# Reading a nanobody interface, one swap at a time

The target is a HicB family protein from bacteria.

Target sequence: MKGLTYLAILEPSGEKSYSLRFPDMPGCYSDGKDLEDALKNAKDALELHYYGIVKDGEEVPESTGTVSQEEAEGCLVCPVTIYPDVVMEKYNNKKIKTNCTLPAWLKEIAENNHINYSQVLESAIKQKLGLNQ

Starting nanobody, with residues numbered in order along the chain: QVQLQESGGGLVQAGGSLRLSCAASGTTISSYYTGWYRQAPGKQREWVAGITRLGNIHYADFVKGRFTISRDNAKNTVFLQMNSLKPEDTAVYYCNRQYYDGDGYGNPWGKGTQVTVSS

Folding the sequences together gives this model.
Amino acid sequence: MKGLTYLAILEPSGEKSYSLRFPDMPGCYSDGKDLEDALKNAKDALELHYYGIVKDGEEVPESTGTVSQEEAEGCLVCPVTIYPDVVMEKYNNKKIKTNCTLPAWLKEIAENNHINYSQVLESAIKQKLGLNQ
Amino acid sequence: QVQLQESGGGLVQAGGSLRLSCAASGTTISSYYTGWYRQAPGKQREWVAGITRLGNIHYADFVKGRFTISRDNAKNTVFLQMNSLKPEDTAVYYCNRQYYDGDGYGNPWGKGTQVTVSS
């Protein structure tokens, strides 16, 4: 599994908070209320930004692996690695909320039998469309 | 369902100003990063400016000092004030498509709002 690594710049933006950006990924910005939150959000932002670039059919910017002294001054510089295959799988298969209704008698019986509505709905749709092969 | 609607574009002479709006529905605008992007004919879309959840603001070098991004949470809207416009700023302007709120992936880019700057 081949990873792509970009350097994130985490700039203090409050007592414990950070603003973050990727110099090699223009427009990829986020923040965090503390360091742990910022690191998590950096990965999430990079993954989502990458997914959007690929889905739009655009070229993914190349990582230089460097940040100038001026850009890094007063900041944390953190390598962030994403895995294209994992990112595409994650966002292409992400479950989406949907609303449905059931007759009251059926809902009561289903709950008394501990039916997982989401699992049953997904299976039924796949079966109706011939996707259970 | 999250929707972002761009408005406020138009035709102006060089040196003029325009204010673009990005109105959100189906989400709270301050819960996510919001970015402005632009695309001229035959060119790739390029990032212009952005505002983070916590209100941190960033600009591309080519617009720094001329454009101002802001957010009005009561109107659920992000604005882009564009001053000292140049002909090279002519493009369709889009607001953010790069967030994911868990209700769906890949909201398509909106229609955008055309900005045309005459010399």
């Amino acid at each position: 599994m081949k990873g792509l690594t970009y350097l994130a710049i985490l700039e203090p933006s409050g007592e414990k908070s950070y603003s973050l950006r990727f110099p090699d990924m223009p427009g990829c910005y986020s923040d965090g209320k503390d360091l742990e939150d910022a690191l998590k959000n950096a990965k999430d932002a990079l993954e989502l930004h990458y997914y959007g670039i690929v889905k739009d059919g655009e070229e993914v910017p190349e990582s230089t692996g460097t940040v100038s002294q001026e850009e890094a001054e007063g900041c944390l510089v953190c390598p962030v690695t994403i895995y294209p295959d994992v990112v595409m799988e994650k966002y292409n298969n992400k479950k989406i909320k949907t609303n449905c209704t059931l007759p009251a008698w059926l809902k009561e019986i289903a709950e008394n039998n501990h039916i997982n509505y989401s699992q049953v709905l997904e299976s039924a749709i796949k079966q109706k469309l011939g996707l259970n092969q | 369902q999250v929707q972002l609607q761009e408005s406020g574009g138009g035709l102006v002479q060089a040196g003029g100003s325009l204010r673009l709006s990005c109105a959100a529905s189906g989400t709270t605008i301050s819960s996510y990063y919001t970015g402005w992007y632009r695309q001229a004919p035959g060119k790739q879309r390029e990032w212009v400016a952005g505002i983070t959840r916590l209100g941190n603001i960033h600009y591309a070098d080519f617009v720094k000092g001329r454009f101002t991004i802001s957010r009005d949470n009561a109107k659920n809207t992000v604005f882009l004030q564009m001053n000292s416009l140049k002909p090279e700023d002519t493009a369709v302007y889009y607001c953010n498509r790069q967030y994911y709120d868990g209700d769906g992936y890949g909201n398509p880019w909106g229609k955008g709002t055309q900005v045309t700057v005459s010399s």

Every structure and every binding outcome here is computed, not measured in a laboratory.

## CDR2 along the target's strands

The starting nanobody is the first parent, meaning the best design so far. What happens when Gly55Tyr and Tyr99Leu are made together? Gly55, in CDR2, only brushes the target's Asp31, and Tyr99, in CDR3, lightly meets the target's Leu48.

Prediction: This variant is expected to bind about as well as the parent, which stays in place. Tyr55 still only grazes Asp31, and Leu99 has no lasting contact with the target. Both positions probably sit at the edge of the interface, where even a large change in side chain has little to act on.

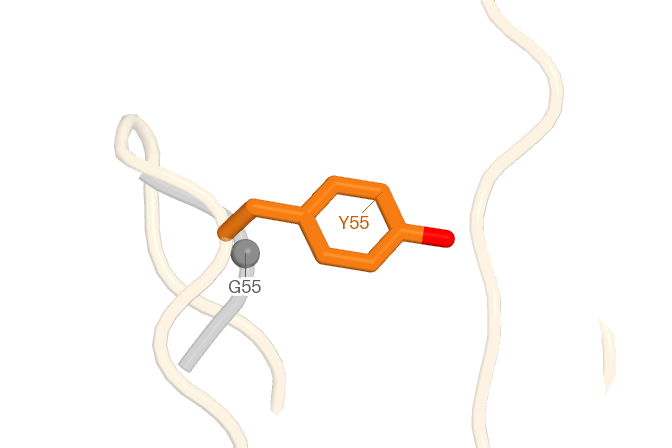
Close-up of the Gly55Tyr swap, with the old side chain in gray and the new one in orange; no target residue (these are blue in the close-ups) is near enough to be drawn. Dashes in these pictures mark polar contacts in a single prediction; the text follows the consensus of the predictions, so the two can differ.

Next come two more CDR2 positions, changed together: Asn56Ser and His58Tyr. In the parent, Asn56 packs against the target's Ser19, while His58 hydrogen-bonds to Ser19 and packs on the target's Tyr29. Does the pair matter?

Prediction: No clear difference is expected, so the parent is kept. Ser56 makes only light contact with Ser13 and Ser19. Tyr58 keeps the hydrogen bond to Ser19 and lies against both Arg21 and Tyr29. A likely reading is that tyrosine, being aromatic and polar at once, can do both of histidine's jobs here.

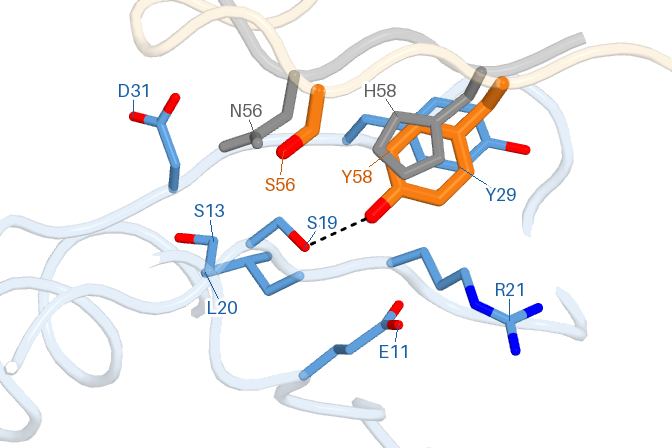
Close-up of the His58Tyr and Asn56Ser swaps, with the target's Ser19, Arg21 and Tyr29 among the residues drawn.

Now Asn56Ser returns with a different partner, Arg53Ser. Arg53 is the parent's most heavily engaged CDR2 residue: it forms salt bridges with the target's Asp31 and Asp37, and both its side chain and its backbone hydrogen-bond to Asp31. How does the double variant fare?

Prediction: It is predicted to bind worse, and the parent stays. The model does not settle on a reliable arrangement, so the new contacts cannot be read. Serine is short and uncharged, so it cannot replace arginine's salt bridges to the two acids, which may be part of the cause. The two swaps are not separated here.

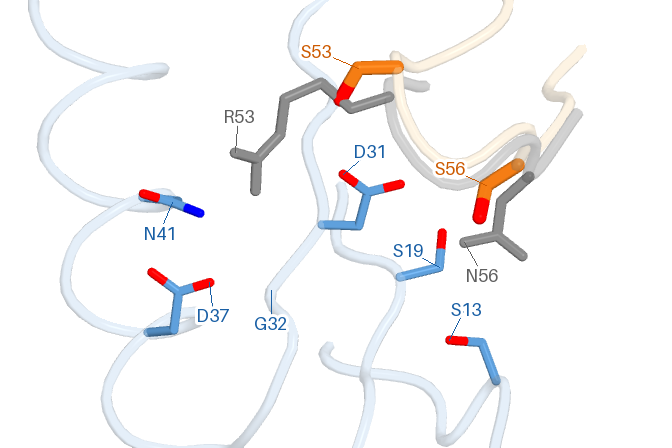
Close-up of the Arg53Ser and Asn56Ser swaps, with the target's Ser19, Asp31 and Asp37 among the residues drawn.

One position further along, Leu54 packs on the target's Asp31 and hydrogen-bonds to it through its own backbone. What does the single swap Leu54Asn do?

Prediction: The variant is expected to be a weaker binder, and the parent is unchanged. Again no trustworthy placement emerges. With only one swap, the loss traces to position 54. Asparagine is more polar than leucine and gives up its greasy surface, a plausible reason for the drop.

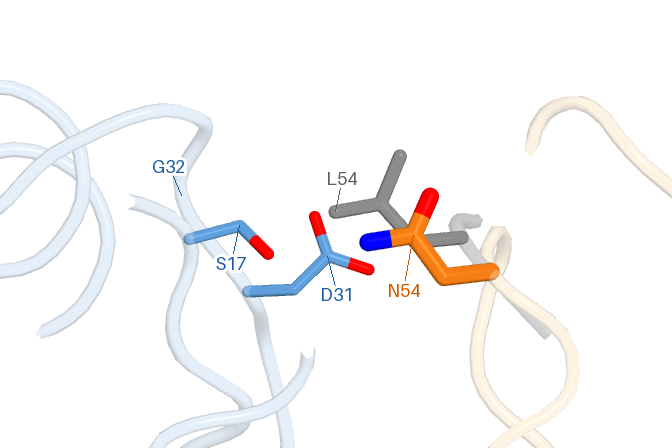
Close-up of the Leu54Asn swap, with the target's Ser17, Asp31 and Gly32 drawn.

## The base of CDR3 and the tip of CDR2

Arg97, near the start of CDR3, has no steady contact with the target. Would Arg97Lys, which keeps the positive charge, change anything?

Prediction: Binding is predicted to be essentially the same, and the parent remains. Lys97 also lacks a steady contact. Elsewhere, the binder's Trp109 loses its hydrogen bond to the target's Asp56, while Thr52 and Leu54 pick up packing on Tyr29 and Gly32. The like-for-like charge at a position off the interface probably explains the small effect.

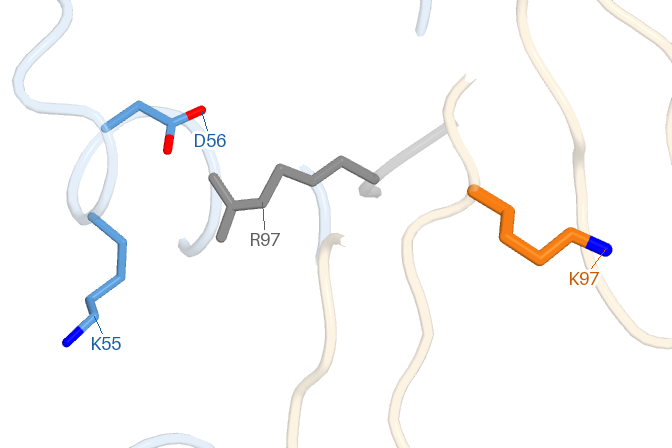
Close-up of the Arg97Lys swap, with the target's Lys55 and Asp56 drawn.

Back at the CDR2 tip, Arg53Gln is paired with Gly55Leu. Arg53 still holds its salt bridges to the target's Asp31 and Asp37 in the parent, and Gly55 still only brushes Asp31. Where does this pair land?

Prediction: It is expected to bind about as well as the parent, which is retained. Gln53 now makes only slight contact with Asp31, and Leu55 has none that lasts. The contacts do not explain why so much can be lost at no predicted cost. Possibly arginine's charge is less essential than its many contacts suggest, though Leu55 could be masking a loss.

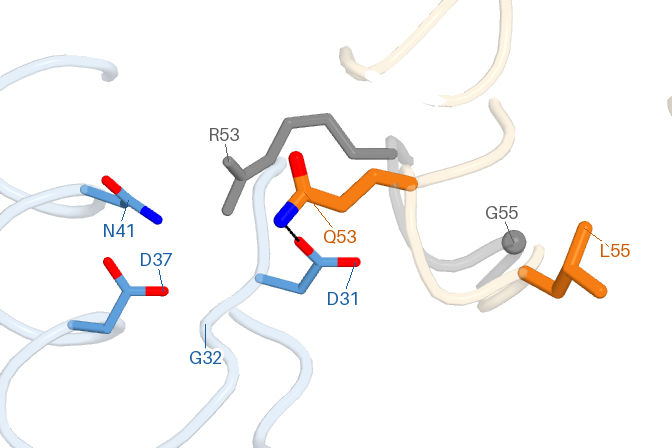
Close-up of the Arg53Gln and Gly55Leu swaps, with the target's Asp31, Gly32, Asp37 and Asn41 drawn.

Asp103 sits in the middle of CDR3, lightly touching the target's Ile96 and Lys97. What follows from Asp103Val?

Prediction: The variant is predicted to bind better and becomes the new parent. Val103 packs on the target's Lys95, and the two backbones hydrogen-bond to each other. The side chain of Gln98 also gains a hydrogen bond to the backbone of Leu48, while Arg53 loses its salt bridge with Asp31. Nonpolar valine can rest against the hydrocarbon part of lysine, which may contribute, but the changes elsewhere leave the cause uncertain.

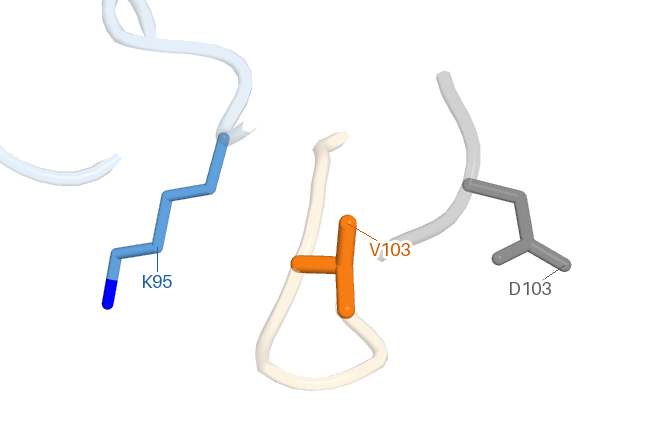
Close-up of the Asp103Val swap, with the old binder laid onto the new pose and the target's Lys95 drawn.

## Tyr105 and its CDR2 partners

Tyr105, late in CDR3, packs among the target's Leu48, Tyr51 and Tyr91. Tyr105Phe removes only the hydroxyl group. Does that matter?

Prediction: Yes, this variant is expected to be a weaker binder, so the Val103 design remains the parent. Phe105 still packs on Leu48 and Tyr51 but no longer on Tyr91. Gln98 also loses its hydrogen bond to Leu48's backbone, even as Arg53 regains its salt bridge with Asp31. The lost hydroxyl is presumably responsible, although the parent shows no hydrogen bond from it to the target.

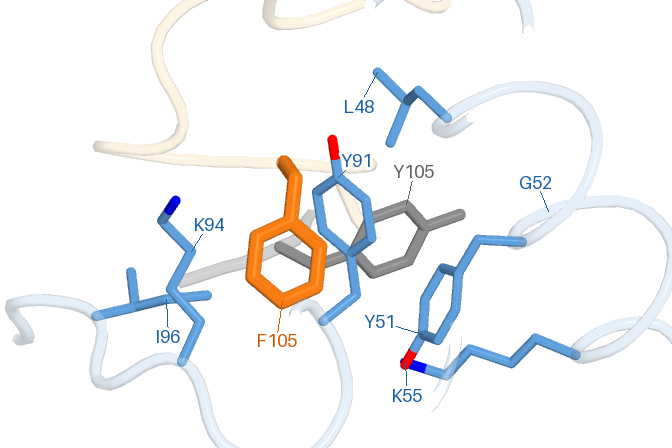
Close-up of the Tyr105Phe swap, with the target's Leu48, Tyr51 and Tyr91 among the residues drawn.

What if Tyr105Ile is combined with His58Trp? In the parent, Tyr105 has the same three neighbors, and His58 hydrogen-bonds to Ser19 and packs on Tyr29.

Prediction: This variant is predicted to bind far worse, and the parent stays. The model finds no dependable pose for either new side chain. Isoleucine lacks the aromatic ring that lies among the target's residues, and tryptophan is much bulkier than histidine. Either could contribute, and the pair does not say which dominates.

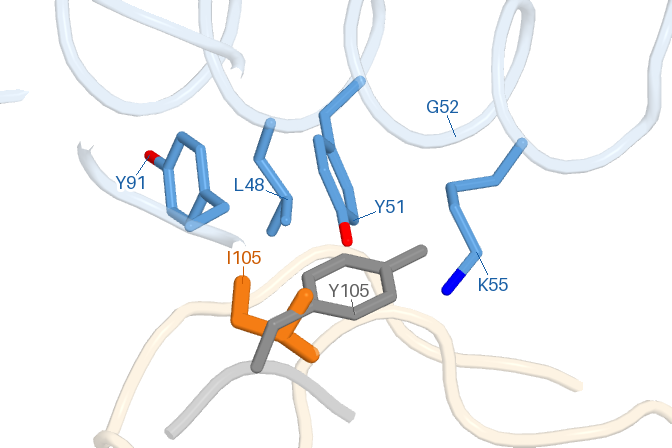
Close-up of the Tyr105Ile swap, with the target's Leu48, Tyr51 and Tyr91 among the residues drawn.

Leu54 comes up again, this time as Leu54Phe alongside Asp101Ser in CDR3. Leu54 packs on the target's Asp31, Gly32 and Lys33 and keeps its backbone hydrogen bond to Asp31; Asp101 has no steady contact. Is a larger nonpolar side chain a good fit?

Prediction: The double variant is predicted to bind worse, leaving the parent as it was. The binder shifts on the target. Phe54 reaches Ser13 and Ser17 as well as Asp31, Ser101 only skims Leu48, and Thr52 loses its packing on Tyr29 and Ser30. Phenylalanine's extra size may push the loop out of place, but the contribution of Asp101Ser is not isolated.

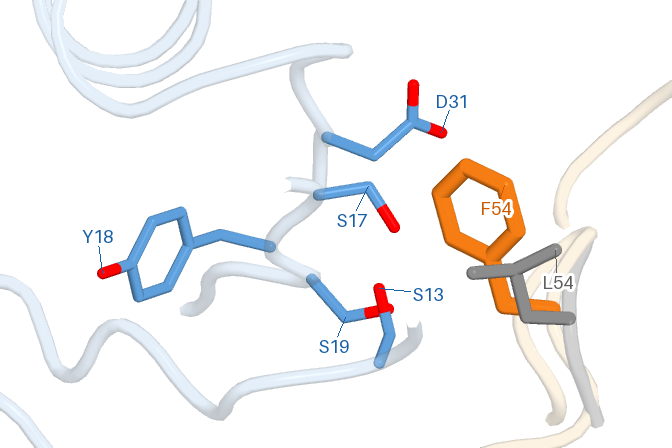
Close-up of the Leu54Phe swap, with the old binder laid onto the new pose and the target's Ser13, Ser17 and Asp31 among the residues drawn.

## CDR1 and CDR2 around the target's Tyr29

His58 now changes alone, as His58Phe. It starts with a hydrogen bond to the target's Ser19 and packing on Tyr29. Which counts for more, the polar contact or the ring?

Prediction: The variant is expected to be a stronger binder, and it becomes the parent. Phe58 gives up the hydrogen bond but keeps its packing on Tyr29. Val103 loses its side-chain packing on Lys95. A nonpolar aromatic ring suits a tyrosine neighbor, and that seems to outweigh the lost hydrogen bond.

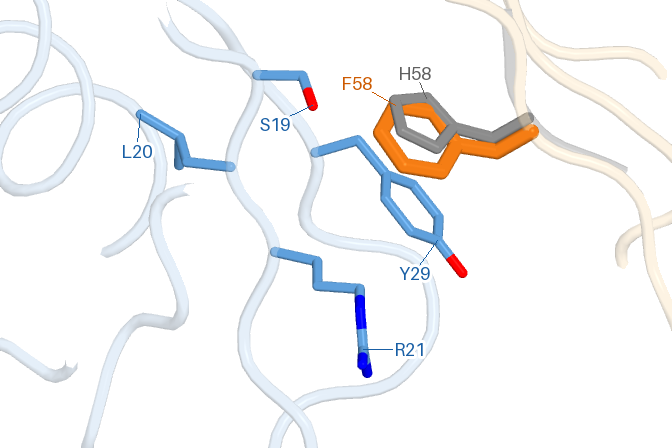
Close-up of the His58Phe swap, with the target's Ser19, Leu20, Arg21 and Tyr29 drawn.

Tyr33, in CDR1, also packs on the target's Tyr29. Nearby, Ile51 in CDR2 has no steady contact. How does Tyr33Lys together with Ile51Val compare with the parent?

Prediction: The pair is predicted to bind better and is carried forward. The side chain of Lys33 hydrogen-bonds to Tyr29's backbone while still packing on that residue; Val51 just grazes it. The backbone of Thr34 also gains a hydrogen bond to Tyr29, and Trp47 packs on Pro26 and Gly27, while Leu54 loses its backbone hydrogen bond to Asp31. A side chain that is both long and polar may suit this spot, though the two swaps are not told apart.

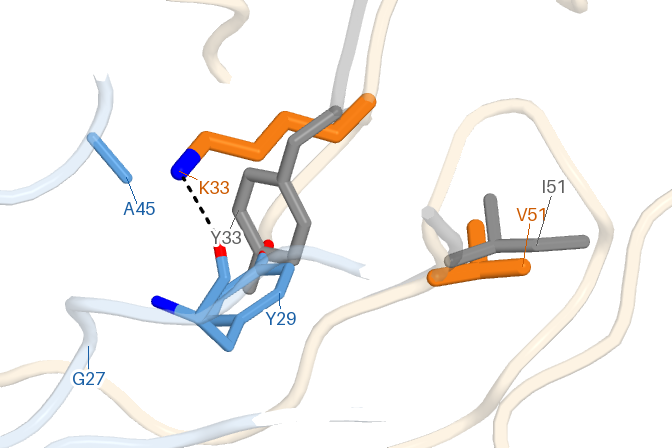
Close-up of the Tyr33Lys and Ile51Val swaps, with the target's Gly27, Tyr29 and Ala45 drawn.

## CDR3 beside the target's Lys95

With Phe58, Lys33 and Val51 in place, Val103 again packs on the target's Lys95 and pairs with it backbone to backbone. What does Val103Asp, the return to the original residue, do now?

Prediction: Little changes; the variant is expected to match the parent, which is kept. Asp103 has no steady contact with the target, yet no cost is predicted. The benefit of valine therefore seems to depend on the rest of the design, and the contacts do not show why.

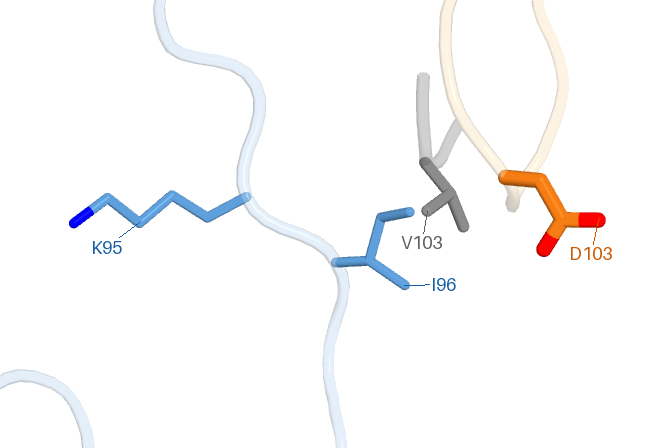
Close-up of the Val103Asp swap, with the target's Lys95 and Ile96 drawn.

The same position can also take glycine. Val103Gly is joined by Phe58Tyr, where Phe58 packs across the target's Ser19, Leu20, Arg21 and Tyr29. What is the combined effect?

Prediction: This variant is predicted to bind far worse, and the parent holds. The pose shifts. Tyr58 still packs on Ser19, Arg21 and Tyr29, but Gly103 touches nothing steadily, Gln98 loses its contacts with Leu48, and Tyr100 comes away from Tyr91. Glycine's flexibility may loosen CDR3, though Phe58Tyr could share the blame.

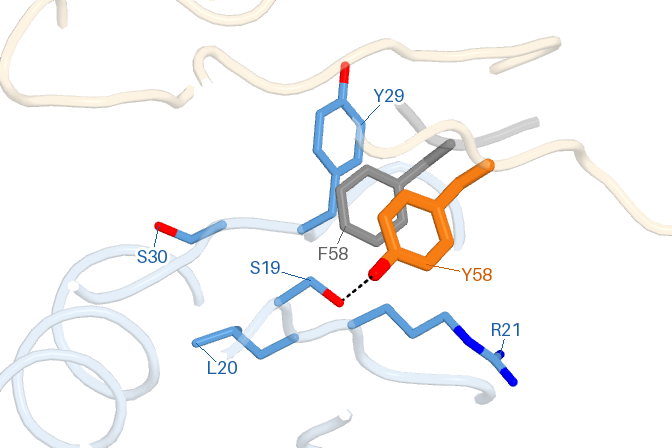
Close-up of the Phe58Tyr swap, with the target's Ser19, Leu20, Arg21 and Tyr29 among the residues drawn.

Lys33 hydrogen-bonds through its side chain to the backbone of the target's Tyr29 and packs on it. Gly106, in CDR3, has no steady contact. What comes of Lys33Gln with Gly106Lys?

Prediction: The variant is expected to be a stronger binder and replaces the parent. Gln33 keeps both of lysine's contacts with Tyr29, and Lys106 gains no steady contact. The listed contacts thus do not account for the improvement, and neither swap can be credited alone.

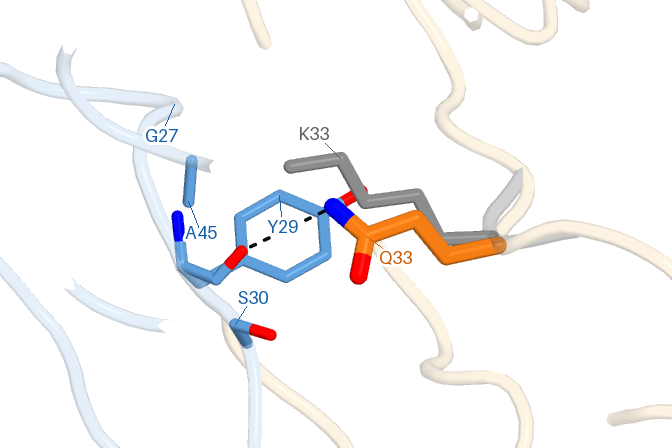
Close-up of the Lys33Gln swap, with the target's Gly27, Tyr29, Ser30 and Ala45 drawn.

## The overall best design

That last variant is the overall best, and it is predicted to bind far better than the starting nanobody. It differs from the start by Tyr33Gln, Ile51Val, His58Phe, Asp103Val and Gly106Lys.

Final sequence: QVQLQESGGGLVQAGGSLRLSCAASGTTISSYQTGWYRQAPGKQREWVAGVTRLGNIFYADFVKGRFTISRDNAKNTVFLQMNSLKPEDTAVYYCNRQYYDGVGYKNPWGKGTQVTVSS

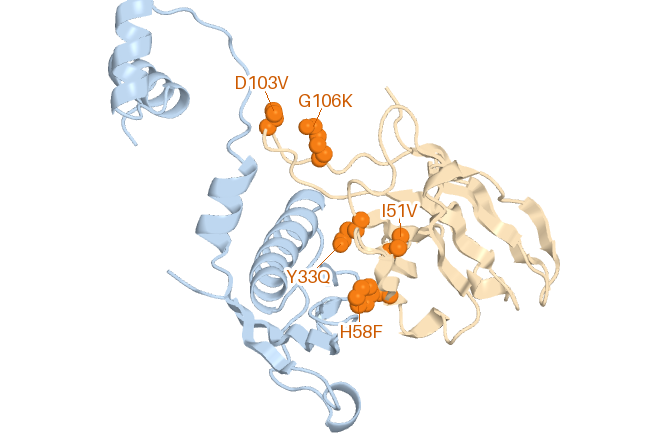
The whole final complex, with the target in pale blue, the binder in pale orange, and the side chains that differ from the start shown as orange spheres.

## What this target wants from a binder

The predictions favor a binder centered on the target's Tyr29. Position 58 does best with phenylalanine, a nonpolar ring that packs there. Position 33 favors a polar side chain long enough to reach Tyr29's backbone, such as lysine or glutamine, although each arrived with a second swap.

Beside Asp31, position 54 favors leucine. Asparagine alone is predicted to hurt, and phenylalanine also did worse, though alongside another swap. At position 53, arginine makes many contacts with the target's acids, yet glutamine is tolerated in one pairing; serine is best avoided, with the caution that it was tried only together with Asn56Ser.

In CDR3, tyrosine at position 105 should be kept for its place among Leu48, Tyr51 and Tyr91, since losing just its hydroxyl is predicted to weaken binding. Position 103 is less settled: valine helped in the original setting, aspartate later did equally well, and glycine is a risk seen only in combination. Positions 55, 97 and 99 appear more forgiving, and offer little to gain from the swaps tried.